Interviewer: What chemical problem does this site pose?

Designer: The target, a 4Fe-4S ferredoxin-type domain-containing protein from Desulfovibrionaceae, mixes charged and hydrophobic side chains on a surface of helices and loops. Our antibody Fv must cover the hydrophobic ones while giving nearby charges and backbone groups suitable partners. Every structure and effect here is predicted, with no binding measurements behind it.

Interviewer: The target sequence is: MTTSWGNIDGKGRTRHQNKGTPMETILTAYSVNPVCCNGCGACAAMAPELFAMDETTEKPVLLLAEAPVDDVERAMAFCPHDCIEAD

The starting Fv, numbered sequentially along each chain, is: VH: EVQLVESGGGLVQPGGSLRLSCAASGFTFDDYNMNWVRQAPGKGLEWVSYISGSGGRIYYADSVKGRFTISRDNAKNSLYLQMNSLRAEDTAVYYCARLFYDIYGRKGIVQGAYWGQGTLVTVSS VL: DIVMTQSPLSLPVTPGEPASISCRSSQSLVSSFGYRFLDWYLQKPGQSPQLLIYLASNRASGVPDRFSGSGSGTDFTLKISRVEAEDVGVYYCMQLYRLFTFGQGTRLEIK

Co-folded model of the target and the binder:
Amino acid sequence: MTTSWGNIDGKGRTRHQNKGTPMETILTAYSVNPVCCNGCGACAAMAPELFAMDETTEKPVLLLAEAPVDDVERAMAFCPHDCIEAD
Amino acid sequence: EVQLVESGGGLVQPGGSLRLSCAASGFTFDDYNMNWVRQAPGKGLEWVSYISGSGGRIYYADSVKGRFTISRDNAKNSLYLQMNSLRAEDTAVYYCARLFYDIYGRKGIVQGAYWGQGTLVTVSS
Amino acid sequence: DIVMTQSPLSLPVTPGEPASISCRSSQSLVSSFGYRFLDWYLQKPGQSPQLLIYLASNRASGVPDRFSGSGSGTDFTLKISRVEAEDVGVYYCMQLYRLFTFGQGTRLEIK
């Protein structure tokens, strides 16, 4: 659901219709860059429907293939190491 | 225990510049996003600026965009606010704040908002 | 930007009586998954702000249970079941849905 805070989304890659509504919730794919992630768990705590922490690797696992852009952008803002990316 | 100590406030003329510092201790500084929040005398709280733990994401309130620059030096556990082109309406106590919640393991969010004592900036002729 | 509006702005209260503070946002503070991104702060006279309630309804550590938060969407309420003298100060709501925005503050005073 989102490109950068405060911007009207001009990127066409995030358009997906939410189930059955004429007004659209824009969905986006998201990911975690494992190189910069230190496993602090902030994403899973603040966005538990998008992320869970893997007990073995102590890194986040994505729970969805796509999520509302607003939720993804909020998670990106909360990540202290800037490891969350949106497609 | 978490401590945040601001410094660098003072009296400055309109159009002048001032640099605020915040010394952080008692936590792993680069794991936390940091904020400046200000409060004009007798007025409410106003969020000013935000910087992510790594410094990779930075945001400003519209009222300060283009004039203020937030930065951090994680090796020194320090947060900064460079204030240029100061105006009378920038007169306020400036707080260094950790507004993000503490994470207690991976089980949930634990309360953890921390504020410094503030440093006064007065912009006056 | 999200505008936060508190009411009342001044709240004189007799000790032992309940108090209620309203906070309204210009857009919903609720994520698609139901999380309510609204915090309450108290700034006692001469002090820095301190967190009272996080994520709409969770009391921060050390906060007495006479404080409670409720609401969803755009309308949120802080209640104090029995006001005590130590509760004097300015109460702020703060949204953290998109960056941070504070309400104007509600000054609670003992009358």

Each step edits the template, the best design so far, which changes only when an edit improves on it. What happens with VH D31N?

Designer: VH D31, in CDR-H1, hydrogen-bonds to target N38 and H81. Predicted affinity is about the same after the edit. Asparagine keeps both bonds, suggesting that the polar group matters more than its charge.

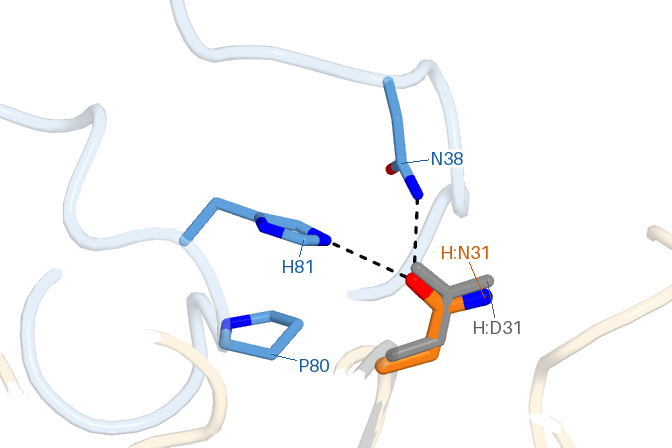
VH D31N beside target N38, P80 and H81, with the old side chain gray, the new one orange and target residues blue. In every panel, a dashed line is a polar contact in that particular model; a bond that most other predictions lack is treated as absent in the text.

Interviewer: And VH G53R?

Designer: This CDR-H2 glycine forms a backbone-to-backbone hydrogen bond with target P80. The calculation strongly disfavors arginine, and no reliable binding pose emerges. Such a close backbone approach probably leaves no room for a long side chain.

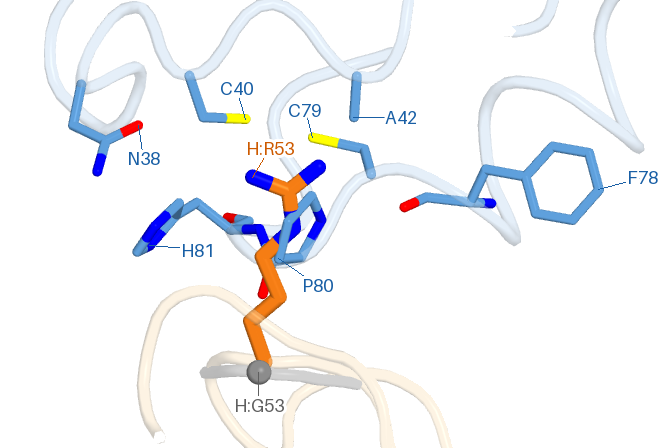
VH G53R laid onto the template's pose, near target C79, P80 and H81.

Interviewer: What about VH Y32I?

Designer: The CDR-H1 tyrosine only grazes target P80. The variant performs much like the template in silico. Isoleucine makes equally marginal contact, so the ring seems to contribute little.

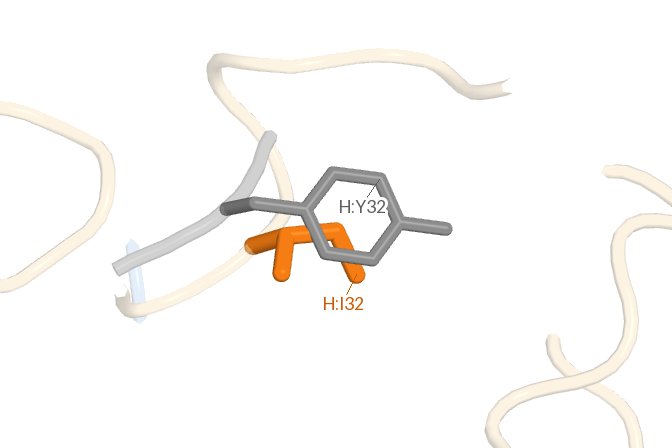
VH Y32I, with no target residue close enough to draw.

Interviewer: What does VL R98M do?

Designer: VL R98, in CDR-L3, rests against target W5 and forms a salt bridge with target D70. The edit is predicted to weaken binding. Methionine hardly reaches W5 and cannot pair with the carboxylate. VH Y50, Y59 and F100 pick up contacts with W5, apparently too little to compensate.

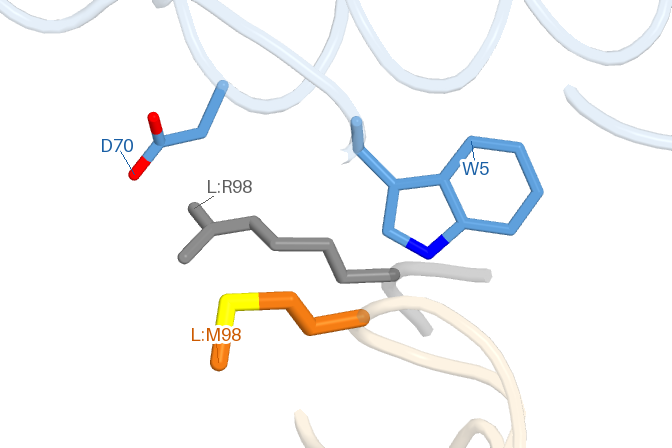
VL R98M with target W5 and D70.

Interviewer: How does VL F33M fare?

Designer: This CDR-L1 ring lies against target E49, L50, L64 and D71. The calculation has no real preference between the two residues. Methionine settles against target P48 and E49, so a flexible hydrophobic chain seems able to find comparable packing.

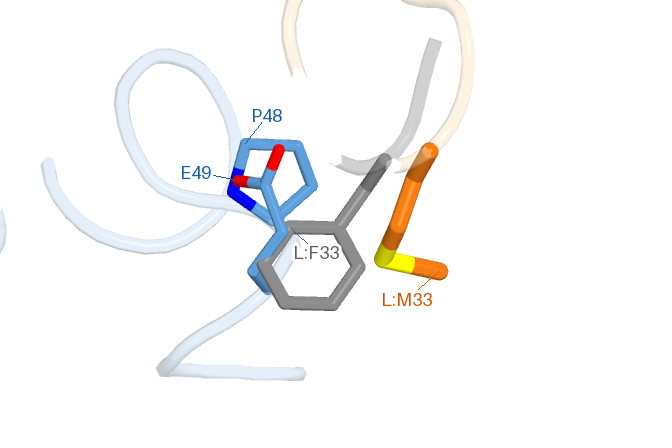
VL F33M near target P48 and E49, with the old binder laid onto the new pose.

Interviewer: Back in CDR-H2, what about VH R57P?

Designer: The arginine lies along target M76 and hydrogen-bonds to its backbone. Proline underperforms in silico. It touches target D82 instead, while neighboring VH G56 loses its backbone hydrogen bond to D82. Proline lacks arginine's reach and hydrogen-bond donors, and its ring may also distort the loop.

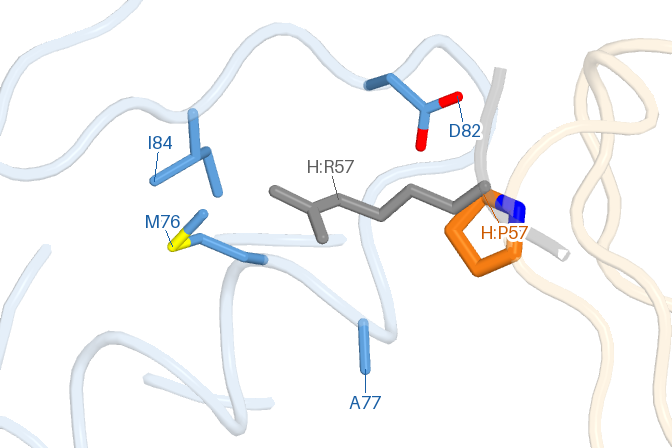
VH R57P with target M76, A77, D82 and I84.

Interviewer: And VH Y104E, in CDR-H3?

Designer: The tyrosine has no lasting contact with the target. Predicted affinity is higher with glutamate, and this variant becomes the template. Glutamate makes no lasting contact either, but VL F33 gains target M46, A47 and P48 while leaving L64. The effect may be indirect; the contacts don't establish a cause.

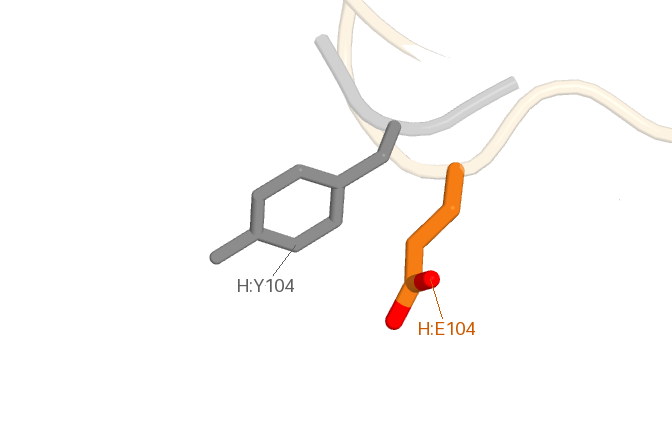
VH Y104E, with no target residue within drawing range.

Interviewer: What happens with VL F37M?

Designer: In this template, the CDR-L1 phenylalanine nestles against target M46, R74 and F78. The edit is predicted to destabilize the complex substantially. Methionine keeps R74 and F78 but misses M46. VL Y35 also loses target P48, and VL Y97 loses target D70. Removing the ring may loosen the surrounding packing without offering anything in exchange.

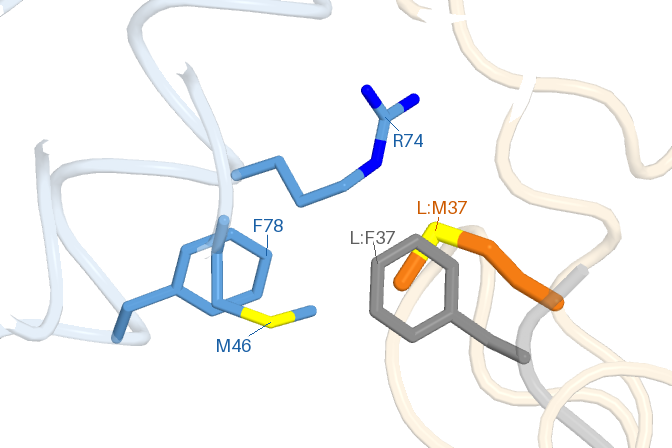
VL F37M with target M46, R74 and F78.

Interviewer: What about VH D30G?

Designer: This CDR-H1 aspartate just brushes target P80 and H81. Removing its side chain leaves predicted affinity essentially unchanged. Glycine still skims H81, consistent with a position on the rim of the interface.

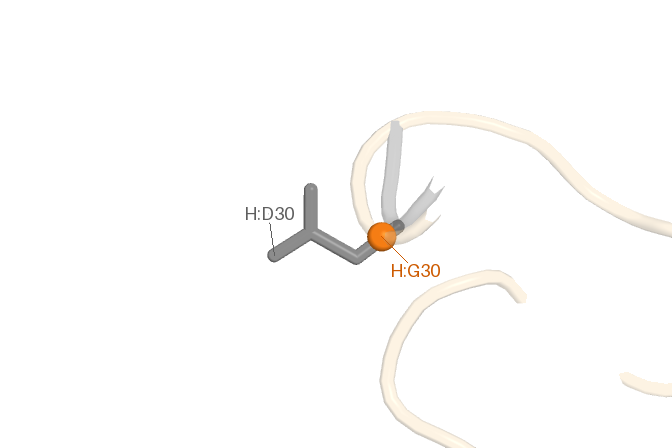
VH D30G, with no target residue near enough to show.

Interviewer: And VL Y35K?

Designer: This CDR-L1 tyrosine hydrogen-bonds to the backbone of target A45 and contacts target M46 and P48. Lysine is neither favored nor disfavored by the calculation. It keeps only M46, while VH R57 loses its hydrogen bond to target M76 and VL F33 loses target M46 and A47. The contacts don't explain why these losses cost so little.

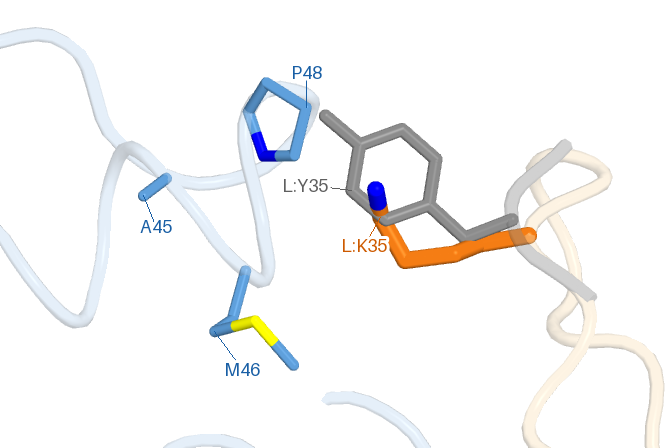
VL Y35K with target A45, M46 and P48.

Interviewer: How about VL S32D?

Designer: The CDR-L1 serine hydrogen-bonds to target D71. Predicted affinity is far lower with aspartate. Its carboxylate sits close to that of D71, and VL F33 loses target M46. In this pose, trading a hydrogen bond for repulsion between like charges is the likely cost.

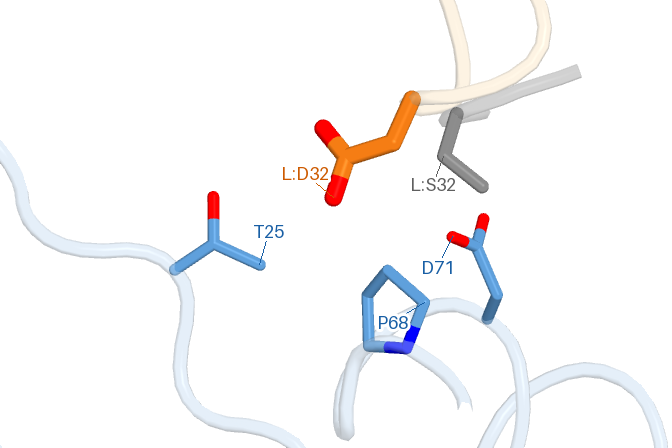
VL S32D with target T25, P68 and D71.

Interviewer: What does VH G53L do?

Designer: It replaces the glycine whose backbone bonds to target P80. The variant underperforms badly in silico and has no dependable pose. Charged arginine and nonpolar leucine fare alike, which points to size, or to a backbone shape that suits glycine.

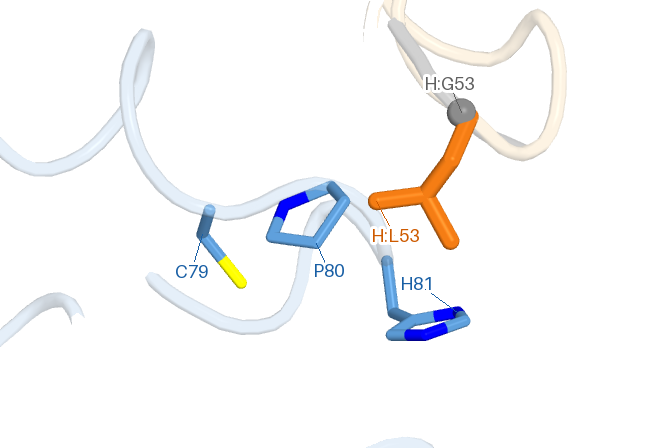
VH G53L laid onto the template's pose, beside target C79, P80 and H81.

Interviewer: And VL Y35N?

Designer: Again the edit removes the tyrosine touching target A45, M46 and P48. It is predicted neither to strengthen nor to weaken binding appreciably. The pose shifts, and asparagine hydrogen-bonds to target E49. VL S32 and F33 gain target P68, and F33 regains L64, while VH I109 and VL F33 lose contacts around target M46. Gains and losses plausibly cancel.

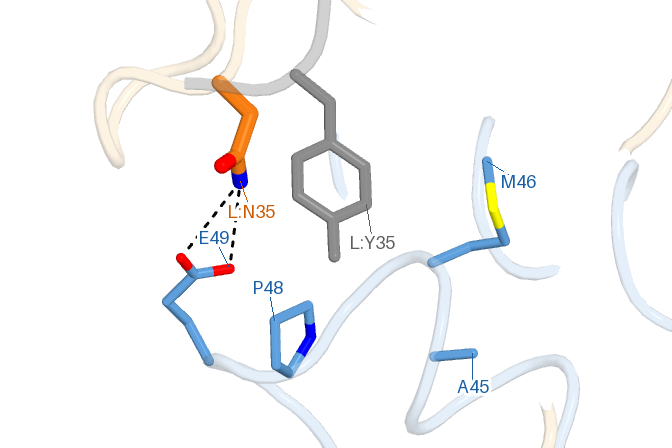
VL Y35N with target A45, M46, P48 and E49.

Interviewer: What about VH F100Y?

Designer: This CDR-H3 ring sits against target A77 and F78. The calculation disfavors tyrosine. The pose moves, placing the ring against target A42 and M46, and VH Y101, I103 and I109 each lose a contact, though VL F33 gains target L64. The added hydroxyl probably fits poorly in the original nonpolar spot.

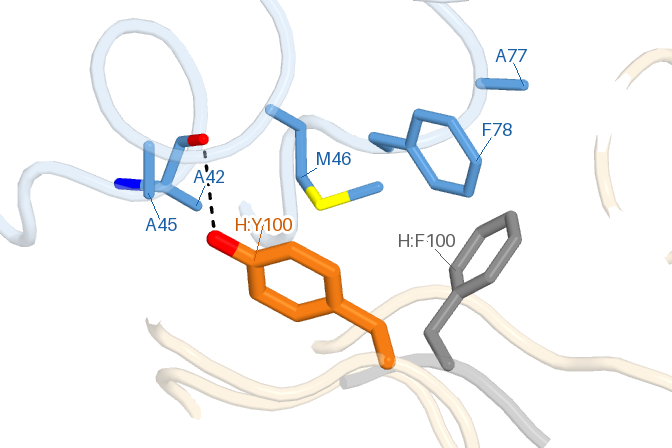
VH F100Y with target A42, A45, M46, A77 and F78.

Interviewer: And VL Y35R?

Designer: The template still has tyrosine against target A45, M46 and P48. Arginine is predicted to strengthen binding, so it joins VH Y104E in the template. It keeps P48 and forms a salt bridge with target E49. VH F100 gains target M46 and VL F33 gains target L64 and P68, while VH I103 and I109 lose contacts. Lysine made no such bridge and asparagine offered only a hydrogen bond, so reaching E49 with a charge while covering P48 is the likely advantage.

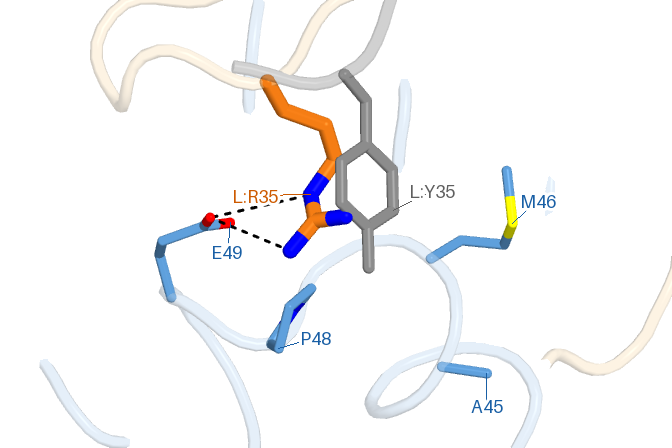
VL Y35R with target A45, M46, P48 and E49.

Interviewer: How does VL F37E fare?

Designer: The phenylalanine now touches target R74 and F78. Glutamate performs about as well in silico. It forms a salt bridge with R74, which VL Y97 stops contacting, and VH R57, Y59 and Y101 gain contacts elsewhere. The charge pair may repay the lost ring as methionine could not, although the templates differ too.

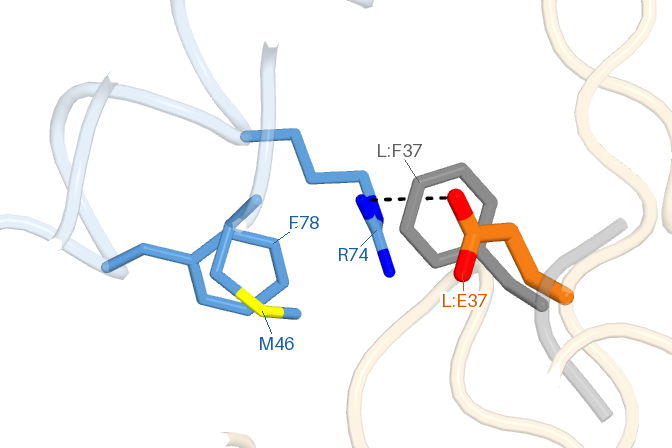
VL F37E with target M46, R74 and F78.

Interviewer: What about VL S32D on this template?

Designer: The serine still hydrogen-bonds to target D71. This time, predicted affinity hardly changes. Aspartate hydrogen-bonds to target T25 and rests against T25 and P68. VH Y59, VH I103 and VL R98 gain contacts, while VL Y97 loses a hydrogen bond to target R74. Finding another partner seems to spare the aspartate its earlier repulsion, so an edit's effect can depend on its surroundings.

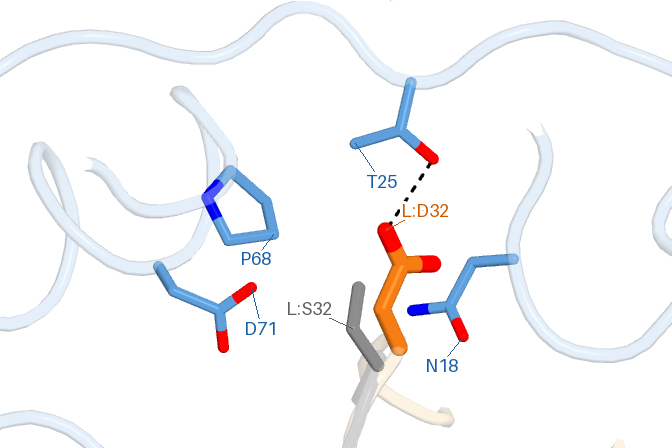
VL S32D with target N18, T25, P68 and D71.

Interviewer: Which design comes out best overall?

Designer: The one carrying VH Y104E and VL Y35R. It far outperforms the starting Fv in silico, and its interface is predicted with confidence.

Its sequence is: VH: EVQLVESGGGLVQPGGSLRLSCAASGFTFDDYNMNWVRQAPGKGLEWVSYISGSGGRIYYADSVKGRFTISRDNAKNSLYLQMNSLRAEDTAVYYCARLFYDIEGRKGIVQGAYWGQGTLVTVSS VL: DIVMTQSPLSLPVTPGEPASISCRSSQSLVSSFGRRFLDWYLQKPGQSPQLLIYLASNRASGVPDRFSGSGSGTDFTLKISRVEAEDVGVYYCMQLYRLFTFGQGTRLEIK

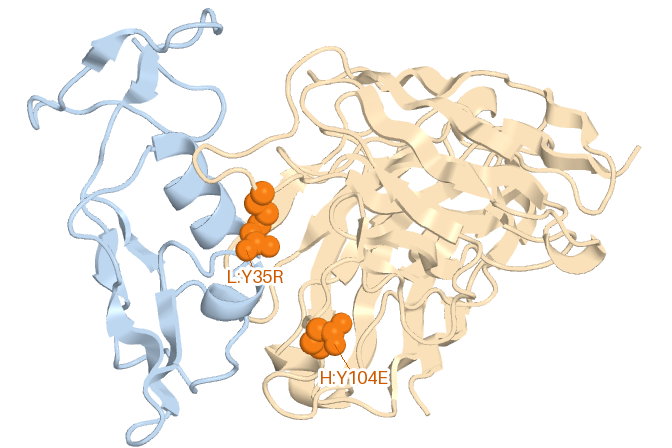
The final complex, with the target pale blue, the binder pale orange and the side chains that differ from the start as orange spheres.

Interviewer: So what does this target want from a binder?

Designer: The predictions favor a close, polar fit along target M76 to D82. That means glycine at VH 53, arginine rather than proline at VH 57, and a hydrogen-bonding side chain at VH 31. VH N33, Y50, S52 and S54 supply further hydrogen bonds, though no edit tests them.

Around target M46 and F78, they favor phenylalanine at VH 100. VL 37 suits phenylalanine, or a glutamate that pairs with target R74, and VL 33 accepts either hydrophobic residue tried. Arginine is favored at VL 35, reaching target E49, and at VL 98, beside target W5, although the final model lacks the latter's salt bridge to D70. Glutamate at VH 104 is favored without a clear structural reason, while VH 30 and 32 appear tolerant.

The calculation argues against bulk at VH 53, a hydroxyl on the VH 100 ring, methionine at VL 37 or 98, and an acid at VL 32 wherever the pose leaves it facing target D71.